# Design review of a nanobody against a Baoshanvirus oxidoreductase

The starting design is a 125-residue nanobody (VHH) that sits on a largely helical face of a Baoshanvirus oxidoreductase, whose sequence here may be a single domain. All structures and binding effects are predictions, not measurements, and they could be mistaken.

Target: MEELKSLKEVEVEKDSQDNLILFISQNNCGKCTVLEFGIPSYMDALELDIPVAHINIDDLEEGRELAEDYYELTSTPTLIAYKKGEQVGRQNSVEGIQQLDALVKDLGISLS

Starting design: QVQLQESGGGLVQAGGSLRLSCAASGRTSSIVAVGWFRQAPGKEREFVATITSKRGNTYYTDSVKGRFTISRDNAKNTVYLQMNSLKPDDTAVYYCAAWTNVYDLGSLDRDSAYWGQGTQVTVSS

Computed backbone of the complex, before any changes:
């Protein structure tokens, strides 16, 4: 999982990857903390090699308010799937790891 | 069924080291990840480190990065937590947990993981 500290770095990562999942977190978010270990474990268990980038909006160089506006955030954790830099899926208010299945499907990747 | 037994806790001076062990028995081939958690008095149980079963990917909470190392001995079905440069703030009961269902990853509910009984780590100044 790639830890990024700016929105600029996110845009570079989107342009460099055919598939990308963006994990958006904030401080004092218990479900965000759980996903930090849950996402890598999910990818390993299902033998998936989908790149994942992680930002914490409280640690971003551009500031929290710009990130909230840019991503139209209503909640955290939020997961966004990009295919060739284009948003193809999104999960707001992520409550469990099974919501990754929807994003993997949005990327056109089969789960078996 | 999976059973977990922790060992290796104790009293140590600040700056010291301990190695915790989590021995797994039962249907260990079904484990998808093993993690270490800790709980200090009056606080919630918090994540420390995990290791995945297939690829051996590791993840750490920020406060232990560079000081703690999680590892696995497949021949012994045992996961270790090497704790170096210990601080008084590391004082807690340390628990190991094992998940056997990928969709239970990230849940701390009693039914979502198999838990050990815990081992006390006390770091004195």
């Amino acid at each position: 999982m790639e830890e990024l500290k700016s929105l600029k770095e996110v845009e570079v990562e989107k342009d460099s990857q055919d598939n990308l999942i963006l994990f958006i977190s904030q401080n004092n978010c218990g479900k965000c903390t759980v996903l930090e270990f849950g996402i890598p474990s999910y990818m390993d268990a299902l033998e998936l090699d989908i790149p994942v980038a992680h930002i914490n909006i409280d640690d971003l160089e551009e500031g929290r308010e710009l990130a909230e506006d840019y991503y139209e955030l209503t909640s955290t954790p939020t997961l966004i799937a990009y295919k060739k830099g284009e948003q193809v899926g999104r999960q707001n208010s992520v409550e469990g790891i099974q919501q990754l299945d929807a994003l993997v499907k949005d990327l056109g990747i089969s789960l078996s | 069924q999976v059973q977990l037994q922790e060992s290796g806790g104790g009293l140590v001076q600040a700056g010291g080291s301990l190695r915790l062990s989590c021995a797994a028995s039962g249907r260990t081939s079904s484990i998808v990840a093993v993690g270490w958690f800790r709980q200090a008095p009056g606080k919630e149980r918090e994540f420390v480190a995990t290791i995945t079963s297939k690829r051996g990917n590791t993840y750490y909470t920020d406060s232990v990065k560079g000081r703690f190392t999680i590892s696995r001995d497949n021949a012994k079905n045992t996961v270790y937590l090497q704790m170096n440069s210990l601080k008084p703030d590391d004082t807690a009961v340390y628990y190991c947990a094992a998940w056997t269902n990928v969709y239970d990853l990230g849940s701390l509910d009693r039914d979502s993981a198999y838990w050990g009984q815990g081992t006390q780590v006390t770091v004195s100044s």

Numbering is sequential along each chain and follows no antibody scheme. Binder F37, F47, T50, Y59 and W99 gather around the target's own F37. In CDR2, T52, K54 and R55 meet the target's acidic patch of D44, E47 and D49. In CDR3, V102, Y103 and L105 lie against target S41, Y42, A45, L46, I97, Q98 and D101. Each variant is built on and compared with the template, the best design so far. Mutations are always in the binder.

Variant 1. R55L replaces a CDR2 arginine that forms salt bridges with target D44 and D49, packs against D44 and E47, and hydrogen-bonds to the L48 backbone. The predicted call: worse. Leucine only rests against D44. With no charge or side-chain hydrogen-bond donor, it presumably has little to offer an acidic patch.

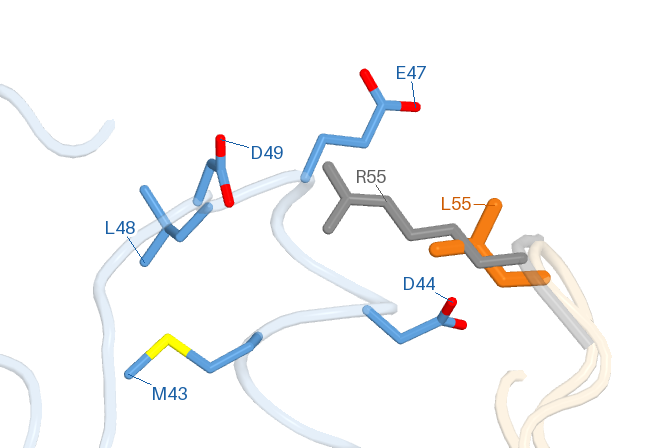
R55L beside target D44, E47, L48 and D49, with the old side chain gray, the new one orange and target residues blue. Each close-up shows one of several predicted models, with close polar atoms joined by dashes; the description keeps to bonds found in a majority of the models.

Variant 2. V32L+R110Y changes a CDR1 valine that touches target A45 and a CDR3 arginine with no steady target contact. The predicted effect on binding is favorable, and the variant becomes the template. L32 still touches A45, and Y110 has no steady partner either. The contacts do not explain the gain, and neither mutation can be credited alone.

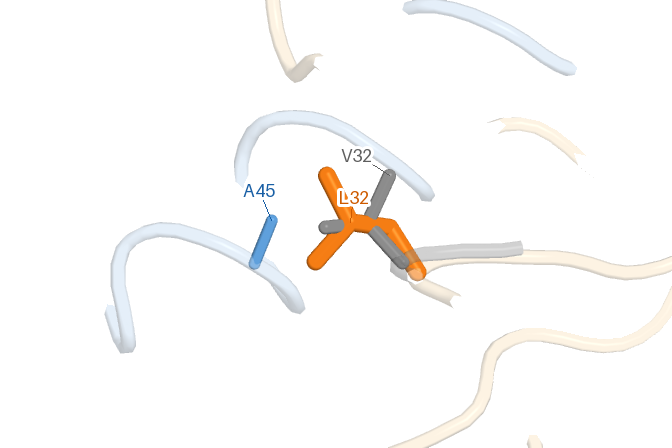
V32L beside target A45.

Variant 3. K54H+G106V alters a CDR2 lysine, which forms a salt bridge with target E47 and hydrogen bonds with D44 and A45, and a CDR3 glycine that grazes target V34, F37, G38 and I97. Introduce the pair and the predicted result is a steep decline in binding. H54 stays against the patch but makes no salt bridge, and binder R55 loses its bridge to D44. V106 packs against target G38, Y42 and I97, while binder F47 leaves target F37. Weaker charge pairing may contribute, since histidine is mostly neutral, but the two mutations cannot be separated.

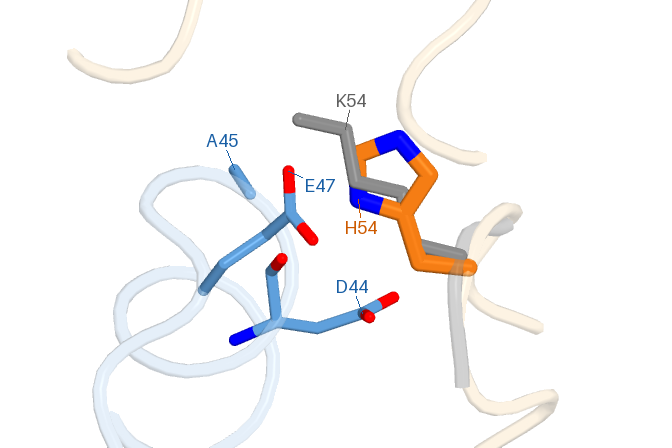
K54H beside target D44, A45 and E47.

Variant 4. L105P replaces the CDR3 leucine that rests on target S41. The modelled interface afterward is plausibly far less stable. Proline finds no steady contact, and the nanobody shifts. It picks up target T33 and N28, but binder F47 and T52 lose their packing on target F37 and S41. Proline shortens the side chain and restricts the backbone, and either change could unsettle the loop.

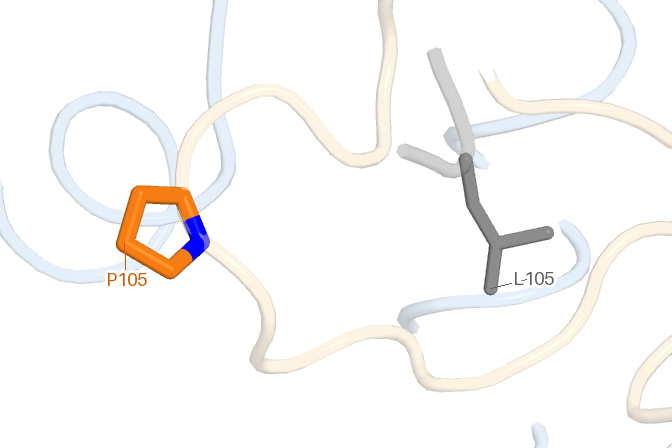
L105P, with the old binder laid onto the new pose and no target residue close enough to draw.

Variant 5. S53V+R55G changes a CDR2 serine with a backbone hydrogen bond to target D44, along with the arginine that bridges D44 and D49. The predicted call: worse. V53 has no steady contact, G55 keeps only a backbone bond to D44, and binder K54 loses its hydrogen bonds to D44 and A45. Losing the arginine is a likely cause, as in variant 1, though S53V may add to it.

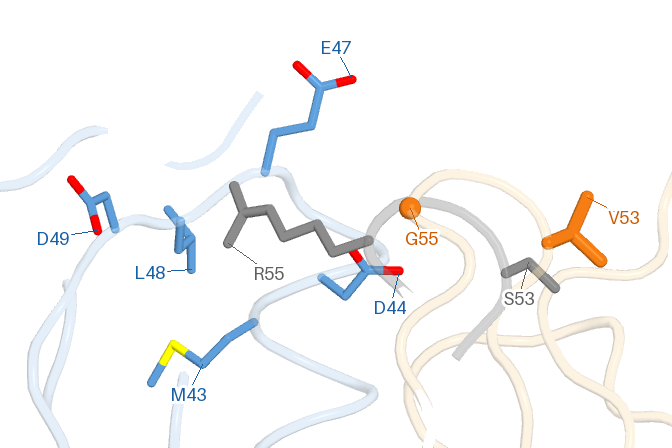
R55G and S53V beside target D44, E47, L48 and D49.

Variant 6. L105M again replaces the leucine lying on target S41. The computed effect on binding is neutral, so the template stays. Methionine rests on the same serine, which suggests that another long, nonpolar side chain can do the job with an ordinary backbone.

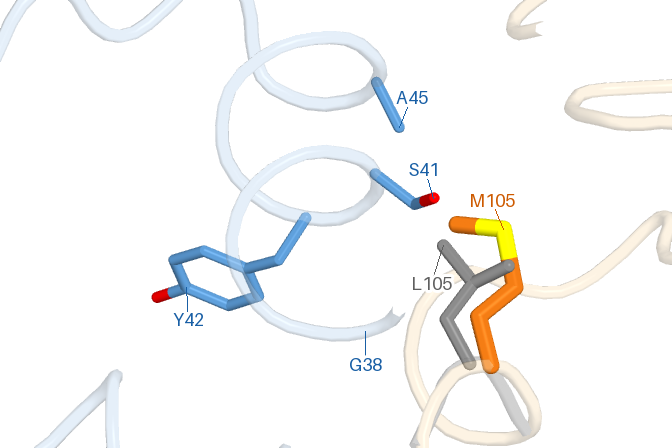
L105M beside target G38, S41, Y42 and A45.

Variant 7. R55N exchanges the arginine that pairs with target D44 and D49 for a short amide. Introduce it and what you get is a predicted decline in binding. Asparagine packs against D44 and hydrogen-bonds to it, but the salt bridges and the bonds to the E47 and L48 backbone disappear. Polarity alone seems insufficient, and arginine's charge and reach probably both matter.

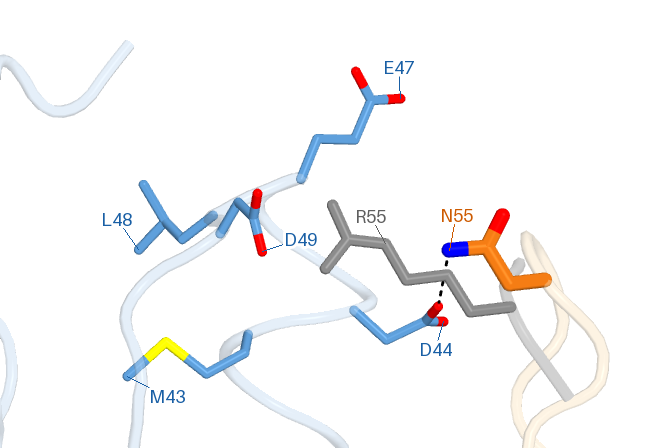
R55N beside target D44, E47, L48 and D49.

Variant 8. L105A+G106Y shrinks the leucine on target S41 and enlarges the glycine that skims target V34, F37, G38 and I97. In the model, the resulting interface is plausibly much less stable. The pose moves, leaving A105 just brushing target Q98 and Y106 just brushing G96 and I97. Binder R55 loses its D44 salt bridge, and V102 trades target L46 for I97. As with proline, removing the long side chain at 105 accompanies a shift, although the tyrosine could share responsibility.

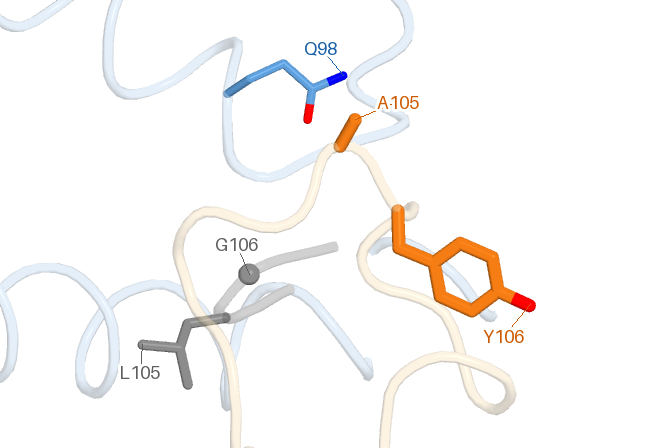
L105A and G106Y beside target Q98, with the old binder laid onto the new pose.

Variant 9. A113L enlarges a CDR3 alanine that has no steady contact with the target. The predicted call: better, and the mutation joins V32L+R110Y in the template. L113 has no steady target contact either, but binder L108 now packs against target G30. The benefit may be indirect, with the larger side chain helping to position CDR3.

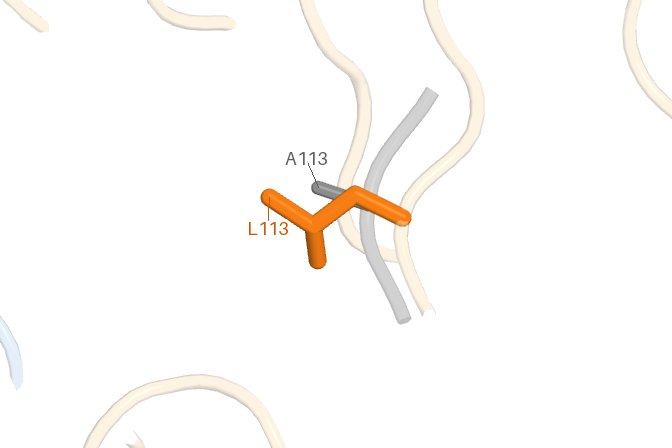
A113L, with no target residue close enough to draw.

Variant 10. R55G+G106F removes the arginine, here packed against target D44 and E47 and bridged to D49, and puts a ring on the glycine near target V34, L35, G38, G96 and I97. The predicted effect on binding is strongly detrimental. G55 retains only its backbone bond to D44. F106 packs into a largely nonpolar site including target L35, I39, Y42, I97 and L100, yet binder Y103 loses Q98 and its hydrogen bond to D101. The new packing apparently cannot offset the losses, and each mutation's share is unresolved.

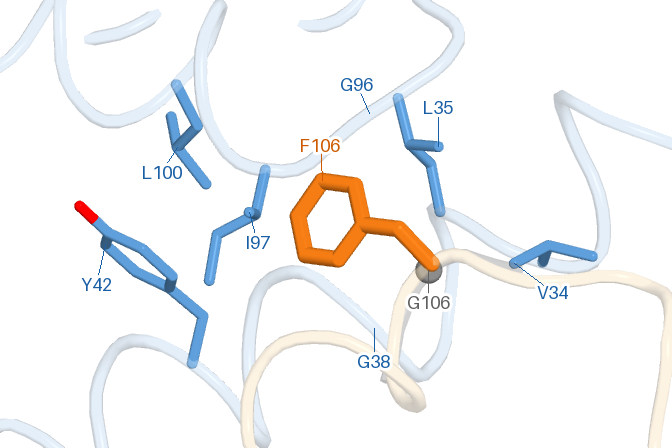
G106F beside target L35, G38, Y42, I97 and L100.

Variant 11. S53E+Y59F changes two CDR2 residues, a serine now only grazing target D44 and a tyrosine packed against target F37 and P40. Introduce both and the prediction is no real shift in binding, so neither is kept. E53 also just grazes D44, while F59 packs against target E36 and F37. The glutamate may be too peripheral to suffer much repulsion, and the tyrosine hydroxyl appears dispensable.

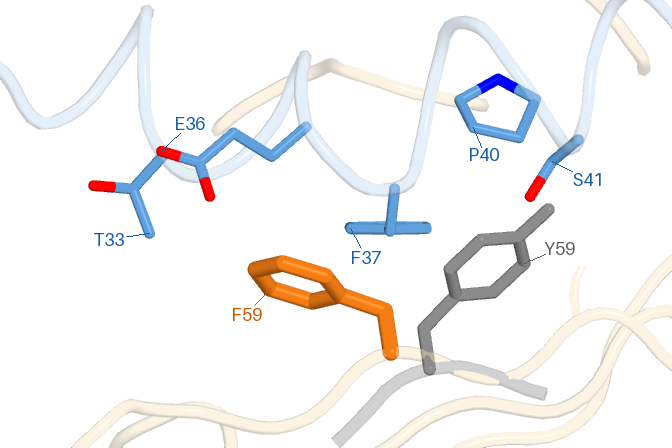
Y59F beside target E36, F37 and P40.

Variant 12. K54R+L108K replaces the lysine bridged to target E47 and a CDR3 leucine packed against target G30, K31 and V34. The predicted interface is plausibly less stable. R54 keeps the E47 salt bridge but lacks the bond to the A45 backbone, and K108 has no steady contact. The pose shifts, gaining target T33 and N28 while binder Y59 leaves target F37 and Y103 leaves I97. Lysine looks ill suited to a packing site beside target K31, but neither mutation is tested alone.

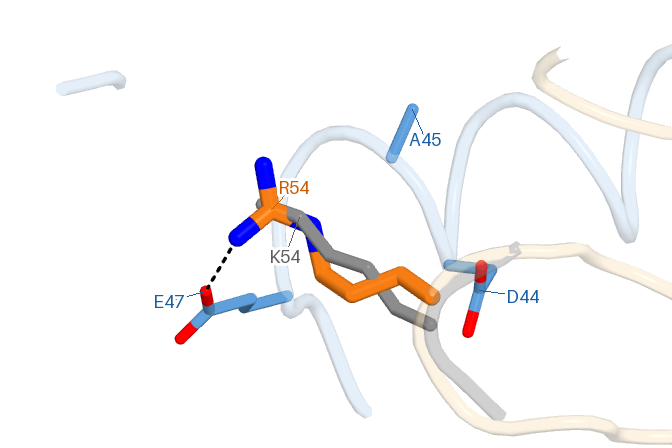
K54R beside target D44, A45 and E47.

Variant 13. N57S shortens a CDR2 asparagine that only brushes target D44. The predicted call: no difference, and the template is unchanged. Serine makes no steady contact, so the original light touch probably contributes little.

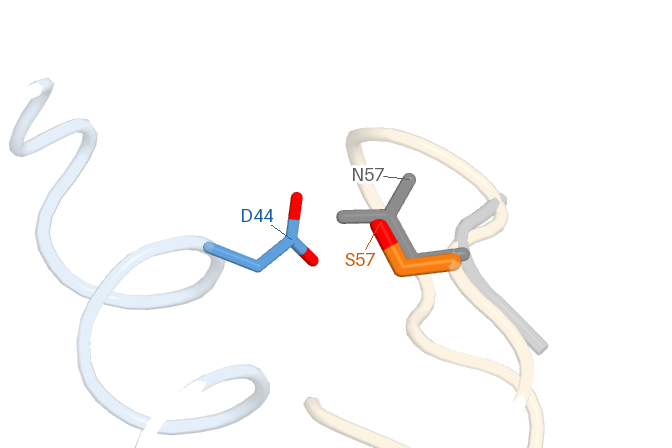
N57S near target D44.

Variant 14. T100V swaps a hydroxyl for a methyl on a CDR3 residue with no steady target contact. The computed effect on binding is favorable, and this becomes the template. V100 also stays off the target, but the nanobody reseats. Binder A33 and F37 gain packing on target F37, and binder F37 also reaches target T33. Meanwhile, binder L32, T52 and Y59 give up target A45, S41 and F37, respectively. Valine may favor a different CDR3 arrangement, though the contacts do not show how.

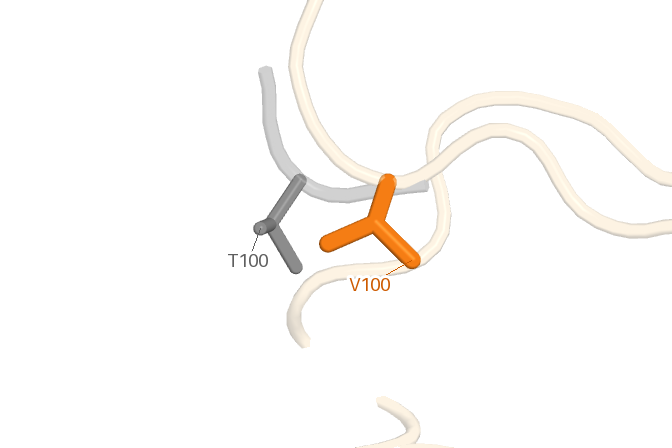
T100V, with no target residue close enough to draw.

Variant 15. Y59F removes the hydroxyl from a tyrosine that now lies against target M1 and P40. Introduce it and binding is expected to stay about the same, so it is not carried forward. F59 keeps both partners and adds target E3, while binder S107 loses a backbone hydrogen bond to target K31. As in variant 11, the ring seems sufficient.

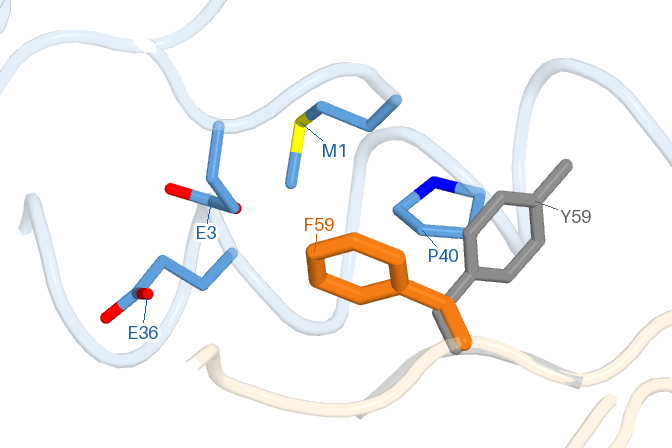
Y59F beside target M1, E3 and P40.

Variant 16. G106F replaces the glycine that, in this pose, skirts target E95 through Q98. The modelled interface is plausibly as stable as before, and the template stays. F106 only grazes E95, G96 and Q98, missing the site it fills in variant 10. Binder T52 and Y59 gain target P40 and E36, while W99 loses Y42 and S107 loses K31. Bulk is apparently tolerated here, but the changed pose means this cannot settle its role in the earlier pairs.

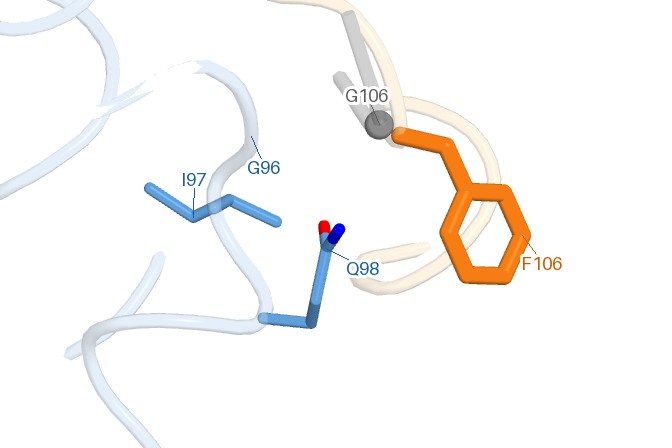
G106F near target G96, I97 and Q98.

Variant 17. T52W replaces the small CDR2 threonine that packs against target D44 and hydrogen-bonds to it. The predicted call: far worse. The variant cannot be placed on the target with confidence, so its contacts are unknown. Tryptophan probably crowds the target helix, and it removes a hydroxyl suited to the aspartate.

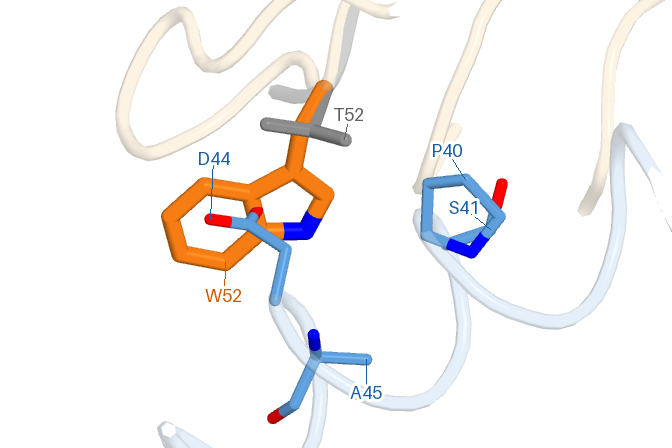
T52W beside target P40, S41, D44 and A45, with the variant laid onto the earlier design's pose.

The best design overall is variant 14, carrying V32L+T100V+R110Y+A113L. It is predicted to bind far better than the start, with a confidently modelled interface.

Final design: QVQLQESGGGLVQAGGSLRLSCAASGRTSSILAVGWFRQAPGKEREFVATITSKRGNTYYTDSVKGRFTISRDNAKNTVYLQMNSLKPDDTAVYYCAAWVNVYDLGSLDYDSLYWGQGTQVTVSS

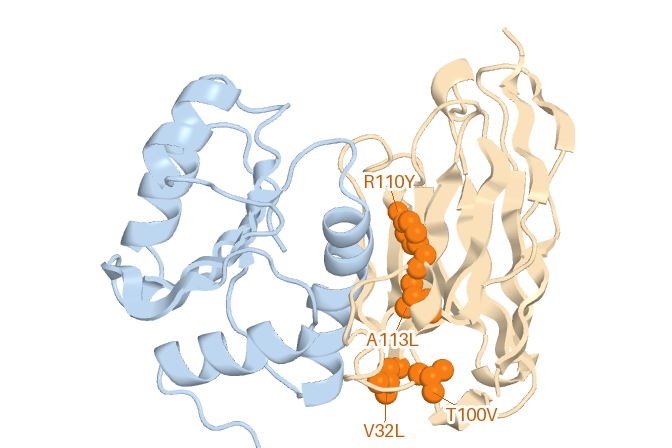
The final complex, with the target pale blue, the binder pale orange and side chains that differ from the start as orange spheres.

The predictions favor a binder that meets the target's acidic patch with positive charge and its neighboring helical surface with nonpolar packing. At the patch, they favor R55 reaching target D44 and D49, K54 pairing with E47, and a small hydrogen-bonding T52 against D44. The evidence is strongest for R55, since K54 is only changed in pairs.

Target F37 is surrounded by binder A33, F37, F47, T50, W99 and L113. Position 105 appears to want a long nonpolar side chain, and in the final pose its leucine contacts target V34 and I97. Binder L108 covers target K31, V34, L35 and V94 through G96, Y110 lies on T33 and V34, and Y103 hydrogen-bonds to D101. Either tyrosine or phenylalanine serves at 59, and the changes tried at 57 and, with Y59F, at 53 make little predicted difference.

The predictions argue against neutral residues at 55, tryptophan at 52 and proline at 105. Alanine at 105, histidine at 54 and lysine at 108 are suspect on paired evidence only, and bulk at 106 brings no predicted gain. Every improving variant includes a more hydrophobic CDR3 residue at a position with no steady target contact at the time, so the predictions also favor exploring residues that may shape this loop.